Reading mutations in a minibinder against a phage major capsid protein

Target, phage major capsid protein: MMSKDGLKFLAIKERIAQITADYEERIADLRADYTLTVEELQGQISTLTNEINELKADKSAVAEKKD

Starting binder: MKKKEDDEEEDDEEELKRRLRRRLRRILREYIKDFIDHISEVFSILYEFIKNSHPSSDARSLISEAVRVIVDPVANLFDILLEFKRPLR

Modelled complex:
């Protein structure tokens, strides 16, 4: 037979477990947002870096031709 | 002319880096907010329980479990901060 304090203990334990599960879900969502943000914008930055390097190579070839 | 074209592409790259940093900082602020809200809510529940109850082996188990629920998010927060540091450089 469970006491009144035992029933309160179980109810509070379950509430803490629910709060923890909700928090873990929000953290998982934020981790996914972090990963997608890094992949998307770093991919775009990498593309622009390649374009800048191509422009610098083209300008070096033009300057060499002038000399 | 040649410098102007290079400057425009480098400005676009720096703009994207600023956008990346801003979005990652926003995500980090949300982590910290959610962490503080979580800790506050758990402490509130523990405070009410301790105030209304006599310590027992069941109460000690609940307090020990609640402490773990707080300590684990602190460790996870440090791990996340270290991961965010790399792209924010």
């Amino acid at each position: 037979m469970m006491s009144k304090d035992g029933l309160k203990f179980l109810a509070i334990k379950e509430r803490i477990a629910q709060i923890t599960a909700d928090y873990e879900e929000r953290i998982a969502d934020l981790r996914a947002d972090y990963t997608l943000t890094v992949e998307e914008l770093q991919g775009q930055i990498s593309t622009l870096t390649n374009e800048i390097n191509e422009l610098k190579a083209d300008k070096s070839a033009v300057a060499e031709k002038k000399d | 002319m040649k410098k102007k074209e290079d400057d425009e592409e480098e400005d676009d790259e720096e703009e994207l880096k600023r956008r990346l940093r801003r979005r990652l900082r926003r995500i980090l602020r949300e982590y910290i907010k959610d962490f503080i809200d979580h800790i506050s809510e758990v402490f509130s529940i523990l405070y009410e329980f301790i105030k209304n109850s006599h310590p027992s082996s069941d109460a000690r188990s609940l307090i020990s479990e609640a402490v773990r629920v707080i300590v684990d998010p602190v460790a996870n927060l440090f791990d996340i901060l270290l991961e965010f540091k790399r792209p924010l450089r």

All structures and outcomes here are computed, and none has been confirmed by experiment.

1. Problem: Before binder mutation Y31->A goes on an order sheet, is it predicted to hurt binding? Solution: No, it is essentially neutral. In the binder's first helix, tyrosine rests against target I27 and L30, which alanine only grazes. Elsewhere, binder E83 loses its salt bridge to target R31, while binder I45 gains target I12. The ring appears dispensable, but the starting design remains the incumbent.

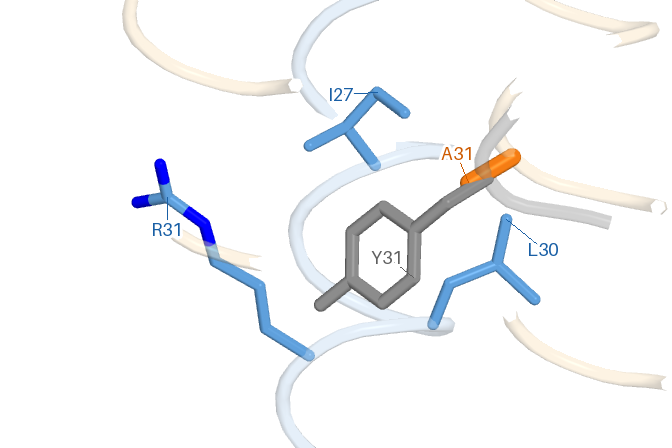
Y31->A beside target I27, L30 and R31, with the old side chain gray, the new one orange and the target blue. The close-ups each come from a single predicted structure, whose polar contacts are dashed; the description keeps to bonds found in a majority of the models.

2. Problem: Is the I27->N variant expected to bind better or worse than the incumbent? Solution: Worse. Isoleucine, in the first helix, sits against target L30, D33 and Y34, and with asparagine the model finds no reliable pose. A polar amide is probably a poor partner for the leucine and the tyrosine ring. I27 stays.

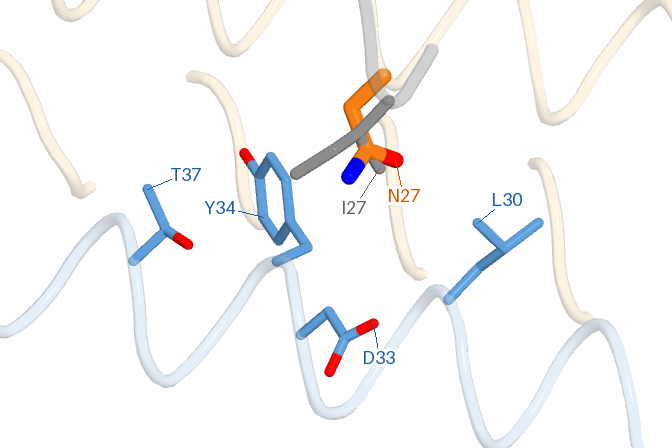
I27->N with target L30, D33, Y34 and T37.

3. Problem: What is the predicted verdict on E41->S + P73->A + I80->V: tighter, looser or the same? Solution: Looser. Binder E41 touches target I19, while P73 and I80, in the second helix, touch target Y23 and R31. The variant cannot be placed with confidence and is dropped. All three side chains shrink, which may thin the packing, but none can be singled out.

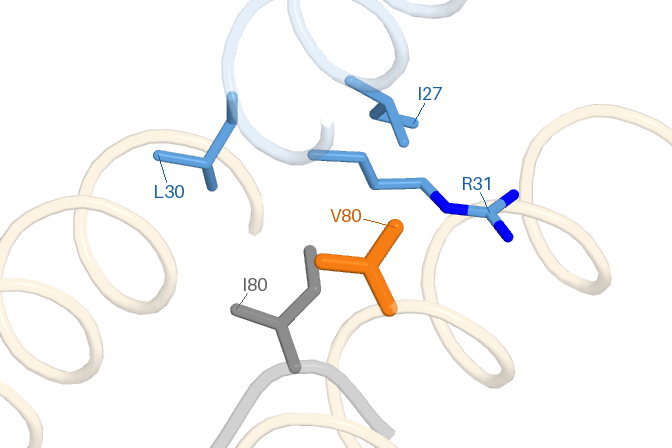
I80->V with target I27, L30 and R31.

4. Problem: Does E10->F + L16->Q + Y31->M improve, impair or maintain predicted binding? Solution: It likely impairs it, and the pose becomes uncertain. Phenylalanine cannot make binder E10's salt bridge to target K56, and glutamine puts a polar group where leucine meets target Q44. Since position 31 tolerates alanine, those two are more natural suspects than methionine, though neither is tested alone. The incumbent stands.

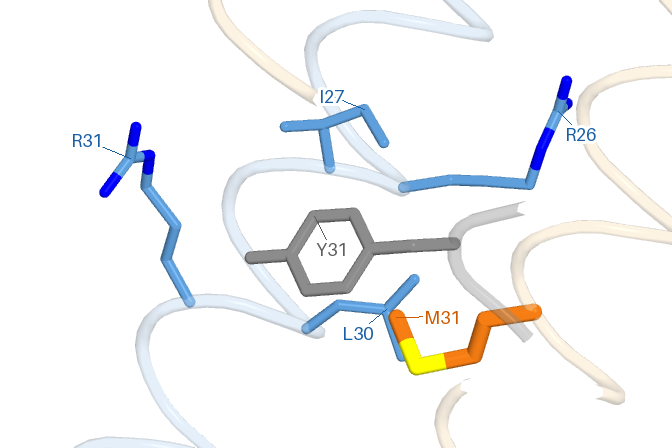
Y31->M, laid onto the earlier design's pose, with target R26, I27, L30 and R31.

5. Problem: Good or bad for predicted binding: L20->V + F35->P + F49->W? Solution: Bad. Binder L20 lies against target L41, F49 lies against target I12, and F35 only brushes target Y23. No dependable pose emerges, and the variant is dropped. Proline lacks the backbone hydrogen that a helix needs, so it may disrupt the first helix, although the other mutations could contribute.

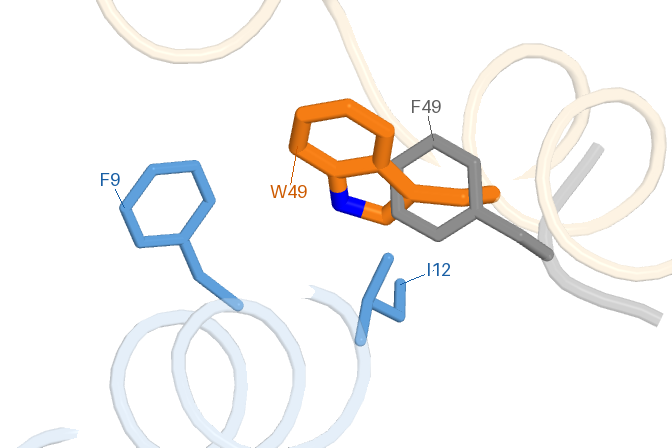
F49->W with target F9 and I12.

6. Problem: Would you expect E9->L + F49->E + E65->I to hurt binding? Solution: No, it is predicted to help. Leucine at 9 keeps target I52, adds L55 and removes a negative charge close to target E51. Isoleucine at 65, in the second helix, packs against target K13, which glutamate hardly reaches. Glutamate at 49 still touches target I12. Binder R19 and E83 also gain packing on target L41 and Y34, respectively. Less repulsion and more nonpolar contact plausibly explain the gain, but the credit cannot be divided. All three mutations enter the new incumbent.

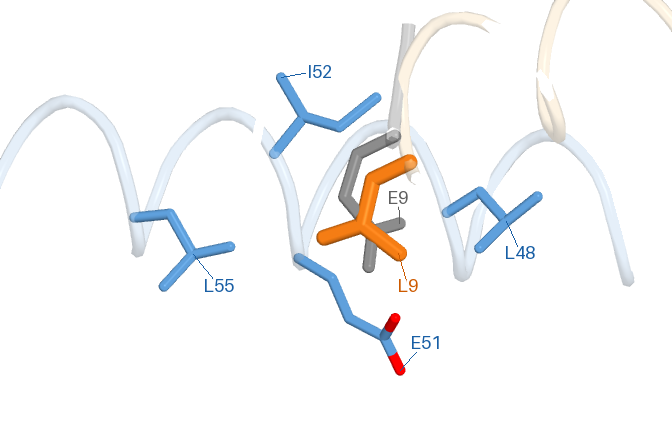
E9->L with target L48, E51, I52 and L55.

7. Problem: Should S53->L bind better or worse than the incumbent? Solution: Neither; the prediction is about the same. In this binder loop, serine skims target K8 and leucine skims target D5. Binder I65 gains target F9, while binder R19 and D58 lose contacts. The loop seems to offer leucine little to bury itself against, and S53 stays.

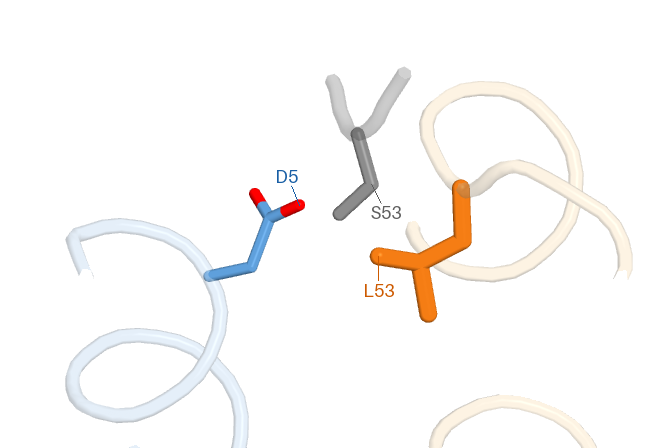
S53->L near target D5, with the old binder laid onto the new pose.

8. Problem: Is H38->R predicted to bind tighter, looser or the same? Solution: Much looser. Histidine, in the first helix, lies against target I19, T20 and Y23, and arginine leaves no credible pose. A long, charged side chain probably suits this largely nonpolar patch far less than a compact ring does. The mutation is dropped.

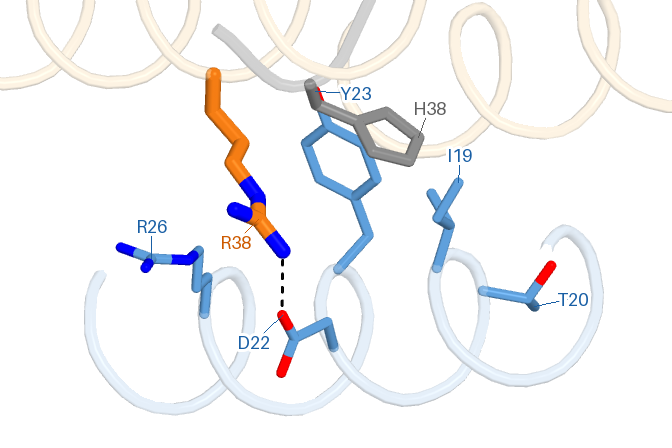
H38->R with target I19, T20, D22, Y23 and R26.

9. Problem: Do you estimate that K2->E + D6->K + K17->I improves, impairs or maintains binding? Solution: It likely impairs it severely, leaving the pose unresolved. Binder K2 hardly meets target K59, D6 forms a salt bridge with it, and K17 leans on target I45. Reversing the charge at 6 looks costly, but the loss could come from either of the other mutations or from the combination. The incumbent stands.

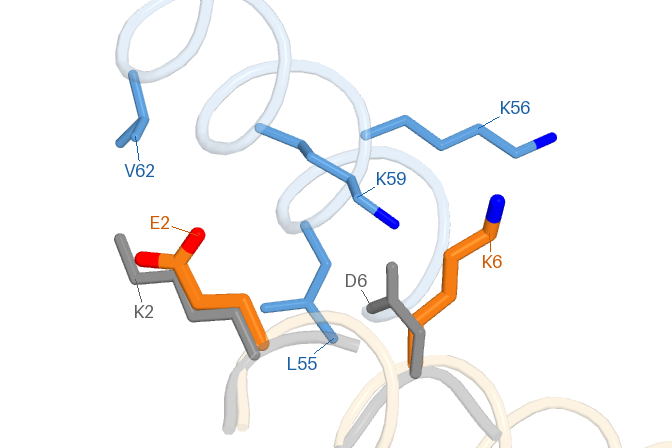
D6->K + K2->E with target L55, K56, K59 and V62.

10. Problem: Is K17->Y + L46->F + F84->H good or bad for modelled binding? Solution: Very bad. Binder K17 contacts target I45, L46 grazes target I16, and F84 rests on target Y34. The variant has no trustworthy pose and is dropped. New rings might crowd the first helix, and histidine is a more polar partner for the tyrosine. This is also a second large loss involving K17, but again it changes in company.

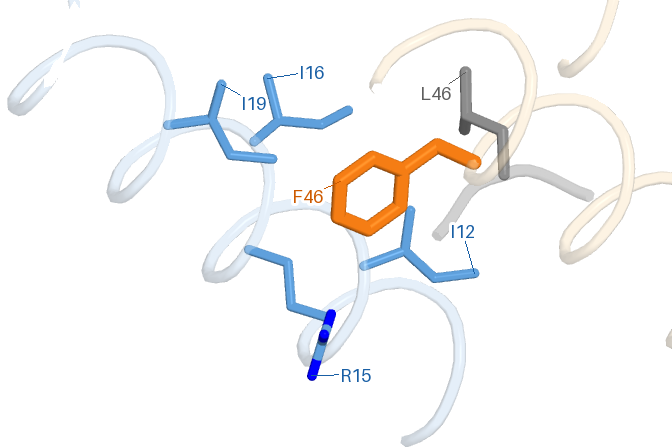
L46->F with target I12, R15, I16 and I19.

11. Problem: Before we order P73->R, does the model expect it to hurt binding? Solution: Yes, predicted binding suffers greatly. Proline presses against the ring of target Y23, and with arginine the binder cannot be placed reliably. Arginine's bulky tip may fit poorly here, though the contacts do not establish the cause. P73 stays.

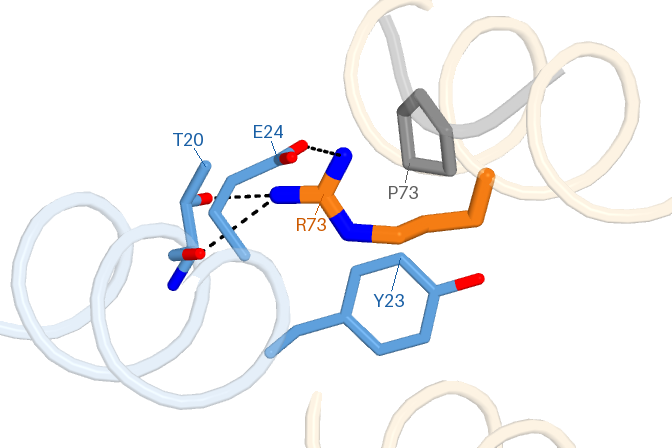
P73->R with target T20, Y23 and E24.

12. Problem: Would I45->A be predicted to bind better or worse than the incumbent? Solution: Far worse, with no convincing pose. Binder I45, in the first helix, packs against target R15. Arginine has a hydrocarbon stem that a branched nonpolar side chain can cover, and alanine is probably too short for the job. I45 stays.

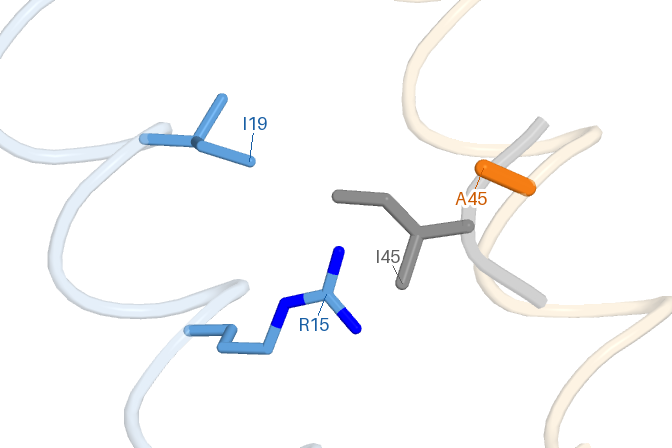
I45->A, laid onto the earlier design's pose, with target R15 and I19.

13. Problem: What is the computed verdict on K3->E: tighter, looser or the same? Solution: The same. At the start of the first helix, both side chains only graze target K59, although binder V69 gains target I16 elsewhere. Opposite charges attract, but an exposed pair that scarcely meets probably contributes little. K3 stays.

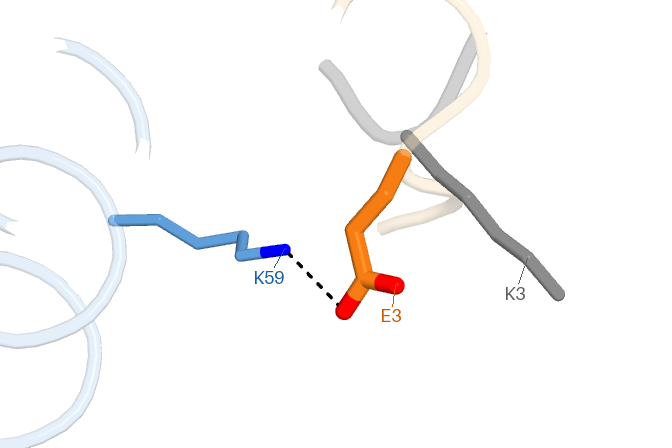
K3->E near target K59.

14. Problem: Is I80->F expected to improve, impair or maintain binding? Solution: It likely improves it greatly. Isoleucine reaches target R31, whereas phenylalanine packs against both R31 and Y34. The broad ring plausibly covers the arginine and tyrosine together, outweighing the loss of binder E83's salt bridge to target R31. This single mutation earns the credit, and F80 joins the incumbent.

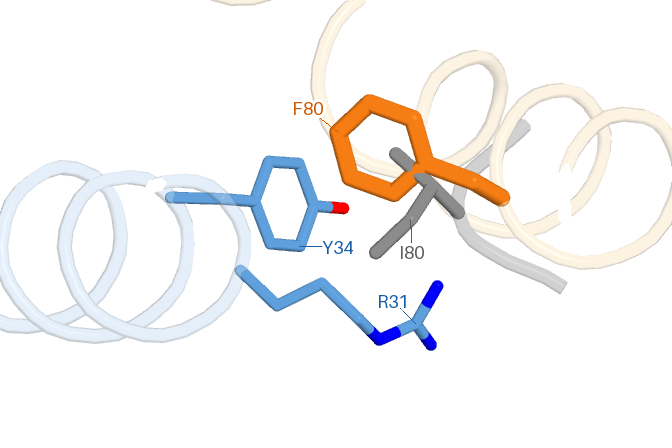
I80->F with target R31 and Y34.

15. Problem: Good or bad for predicted binding: E30->D? Solution: Neither. Aspartate keeps the charge and, although one carbon shorter, still touches target L30 as glutamate does. This first-helix contact apparently does not depend on the extra reach. E30 stays.

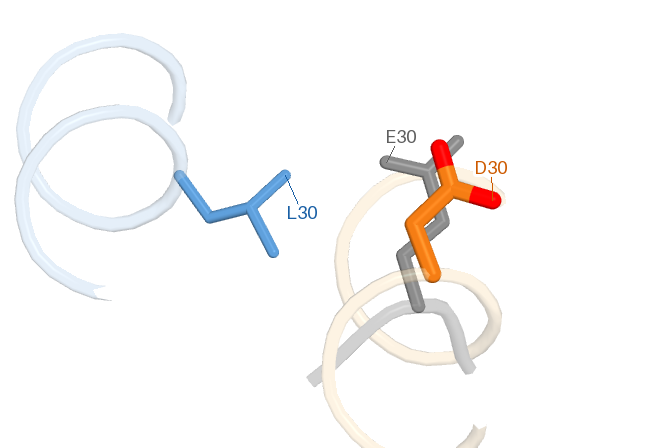
E30->D with target L30.

16. Problem: Would ordering H38->F cost us any predicted binding? Solution: No, it actually helps. Phenylalanine keeps histidine's partners, target I19, T20 and Y23, while binder F35 gains target Y23 and binder V69 gains target T20. Compare arginine at this position: the patch seems to prefer a flat ring, particularly one with no polar atoms to bury. F38 joins the incumbent.

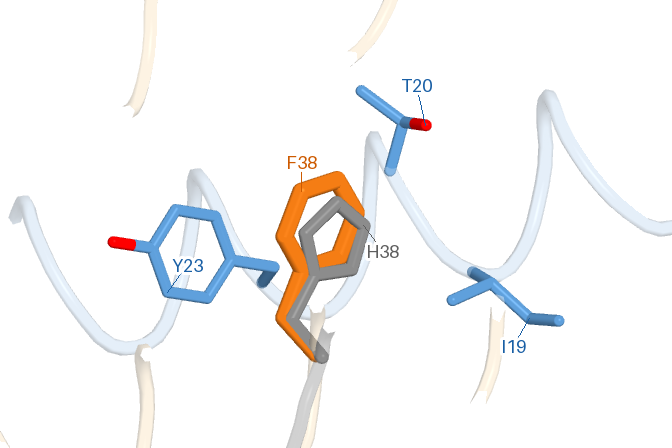
H38->F with target I19, T20 and Y23.

17. Problem: Does the model expect S61->E to bind better or worse than the incumbent? Solution: About the same. Both side chains touch target F9 from the second helix. Binder D58 gains that phenylalanine, while binder I65 loses it and V69 loses target T20. The salt bridge from binder R23 to target E40 also disappears. These contacts seem able to shift at little net cost, and S61 stays.

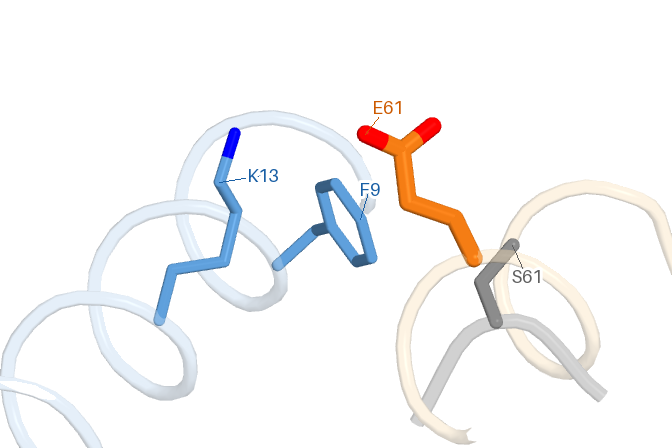
S61->E with target F9 and K13.

18. Problem: Tighter, looser or the same in the prediction: L24->S? Solution: The same. Leucine, in the first helix, contacts target Y34, T37 and V38, whereas serine only brushes Y34, and binder R23 loses its salt bridge. However, binder L20, Y31 and L46 gain target V38, R31 and I16, respectively, which may compensate. A well-packed residue need not be indispensable. The incumbent keeps L24.

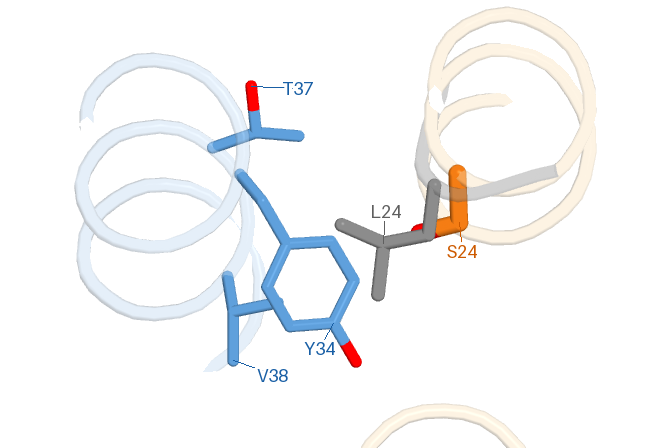
L24->S with target Y34, T37 and V38.

19. Problem: Does K3->N + D6->R + P73->K improve, impair or maintain computed binding? Solution: It likely maintains it. Asparagine at 3 makes no lasting contact. Position 6 gives up target L55 and trades its salt bridge with target K59 for like-charge proximity, while binder E10 and R23 lose their salt bridges too. Lysine at 73 keeps target Y23 and adds a salt bridge to target E24, perhaps offsetting those losses. Positive charge at 6 or 73 is therefore tolerable in this setting, so charge alone may not explain variants 9 and 11. The incumbent stands.

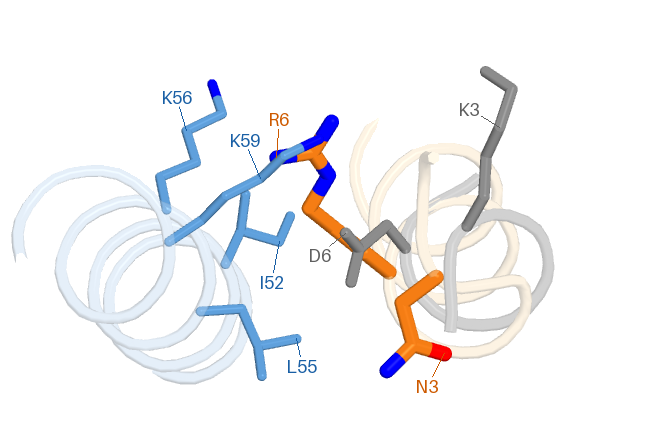
D6->R + K3->N with target I52, L55, K56 and K59.

The best design overall is variant 16, carrying E9->L + H38->F + F49->E + E65->I + I80->F. It has a confidently modelled interface and is predicted to bind far better than the start.

Final binder: MKKKEDDELEDDEEELKRRLRRRLRRILREYIKDFIDFISEVFSILYEEIKNSHPSSDARSLISIAVRVIVDPVANLFDFLLEFKRPLR

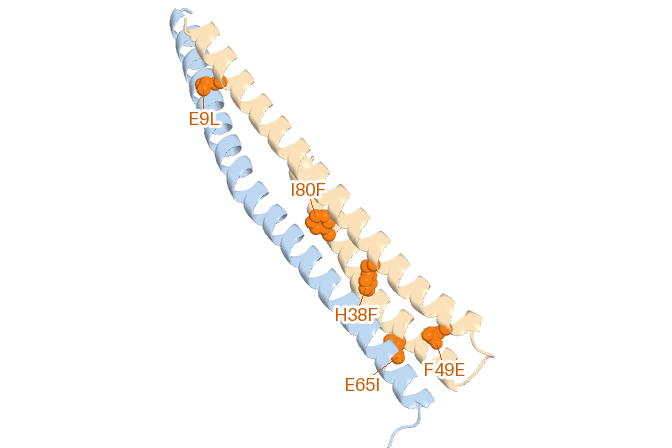
The whole final complex, with the target pale blue, the binder pale orange and the side chains that differ from the start as orange spheres.

What does this target want from a binder? The predictions favor nonpolar packing along its helical face. The clearest gains come from phenylalanine at binder position 80, where it reaches target R31 and Y34, and at 38, against target I19, T20 and Y23. The predictions also favor keeping substantial hydrophobic side chains at binder 27, beside target L30 and Y34, and at 45, beside target R15 and I16. Binder L9 and I65, facing target I52 and K13, are supported only as a group with E49.

Individual salt bridges appear more negotiable, and binder positions 3, 24, 30, 31, 53 and 61 each tolerate the single substitution tried. The predictions argue against asparagine at 27, alanine at 45 and arginine at 38 or 73. With less certainty, since these changes never come alone, they also discourage replacing binder K17 or putting proline at 35, inside the first helix.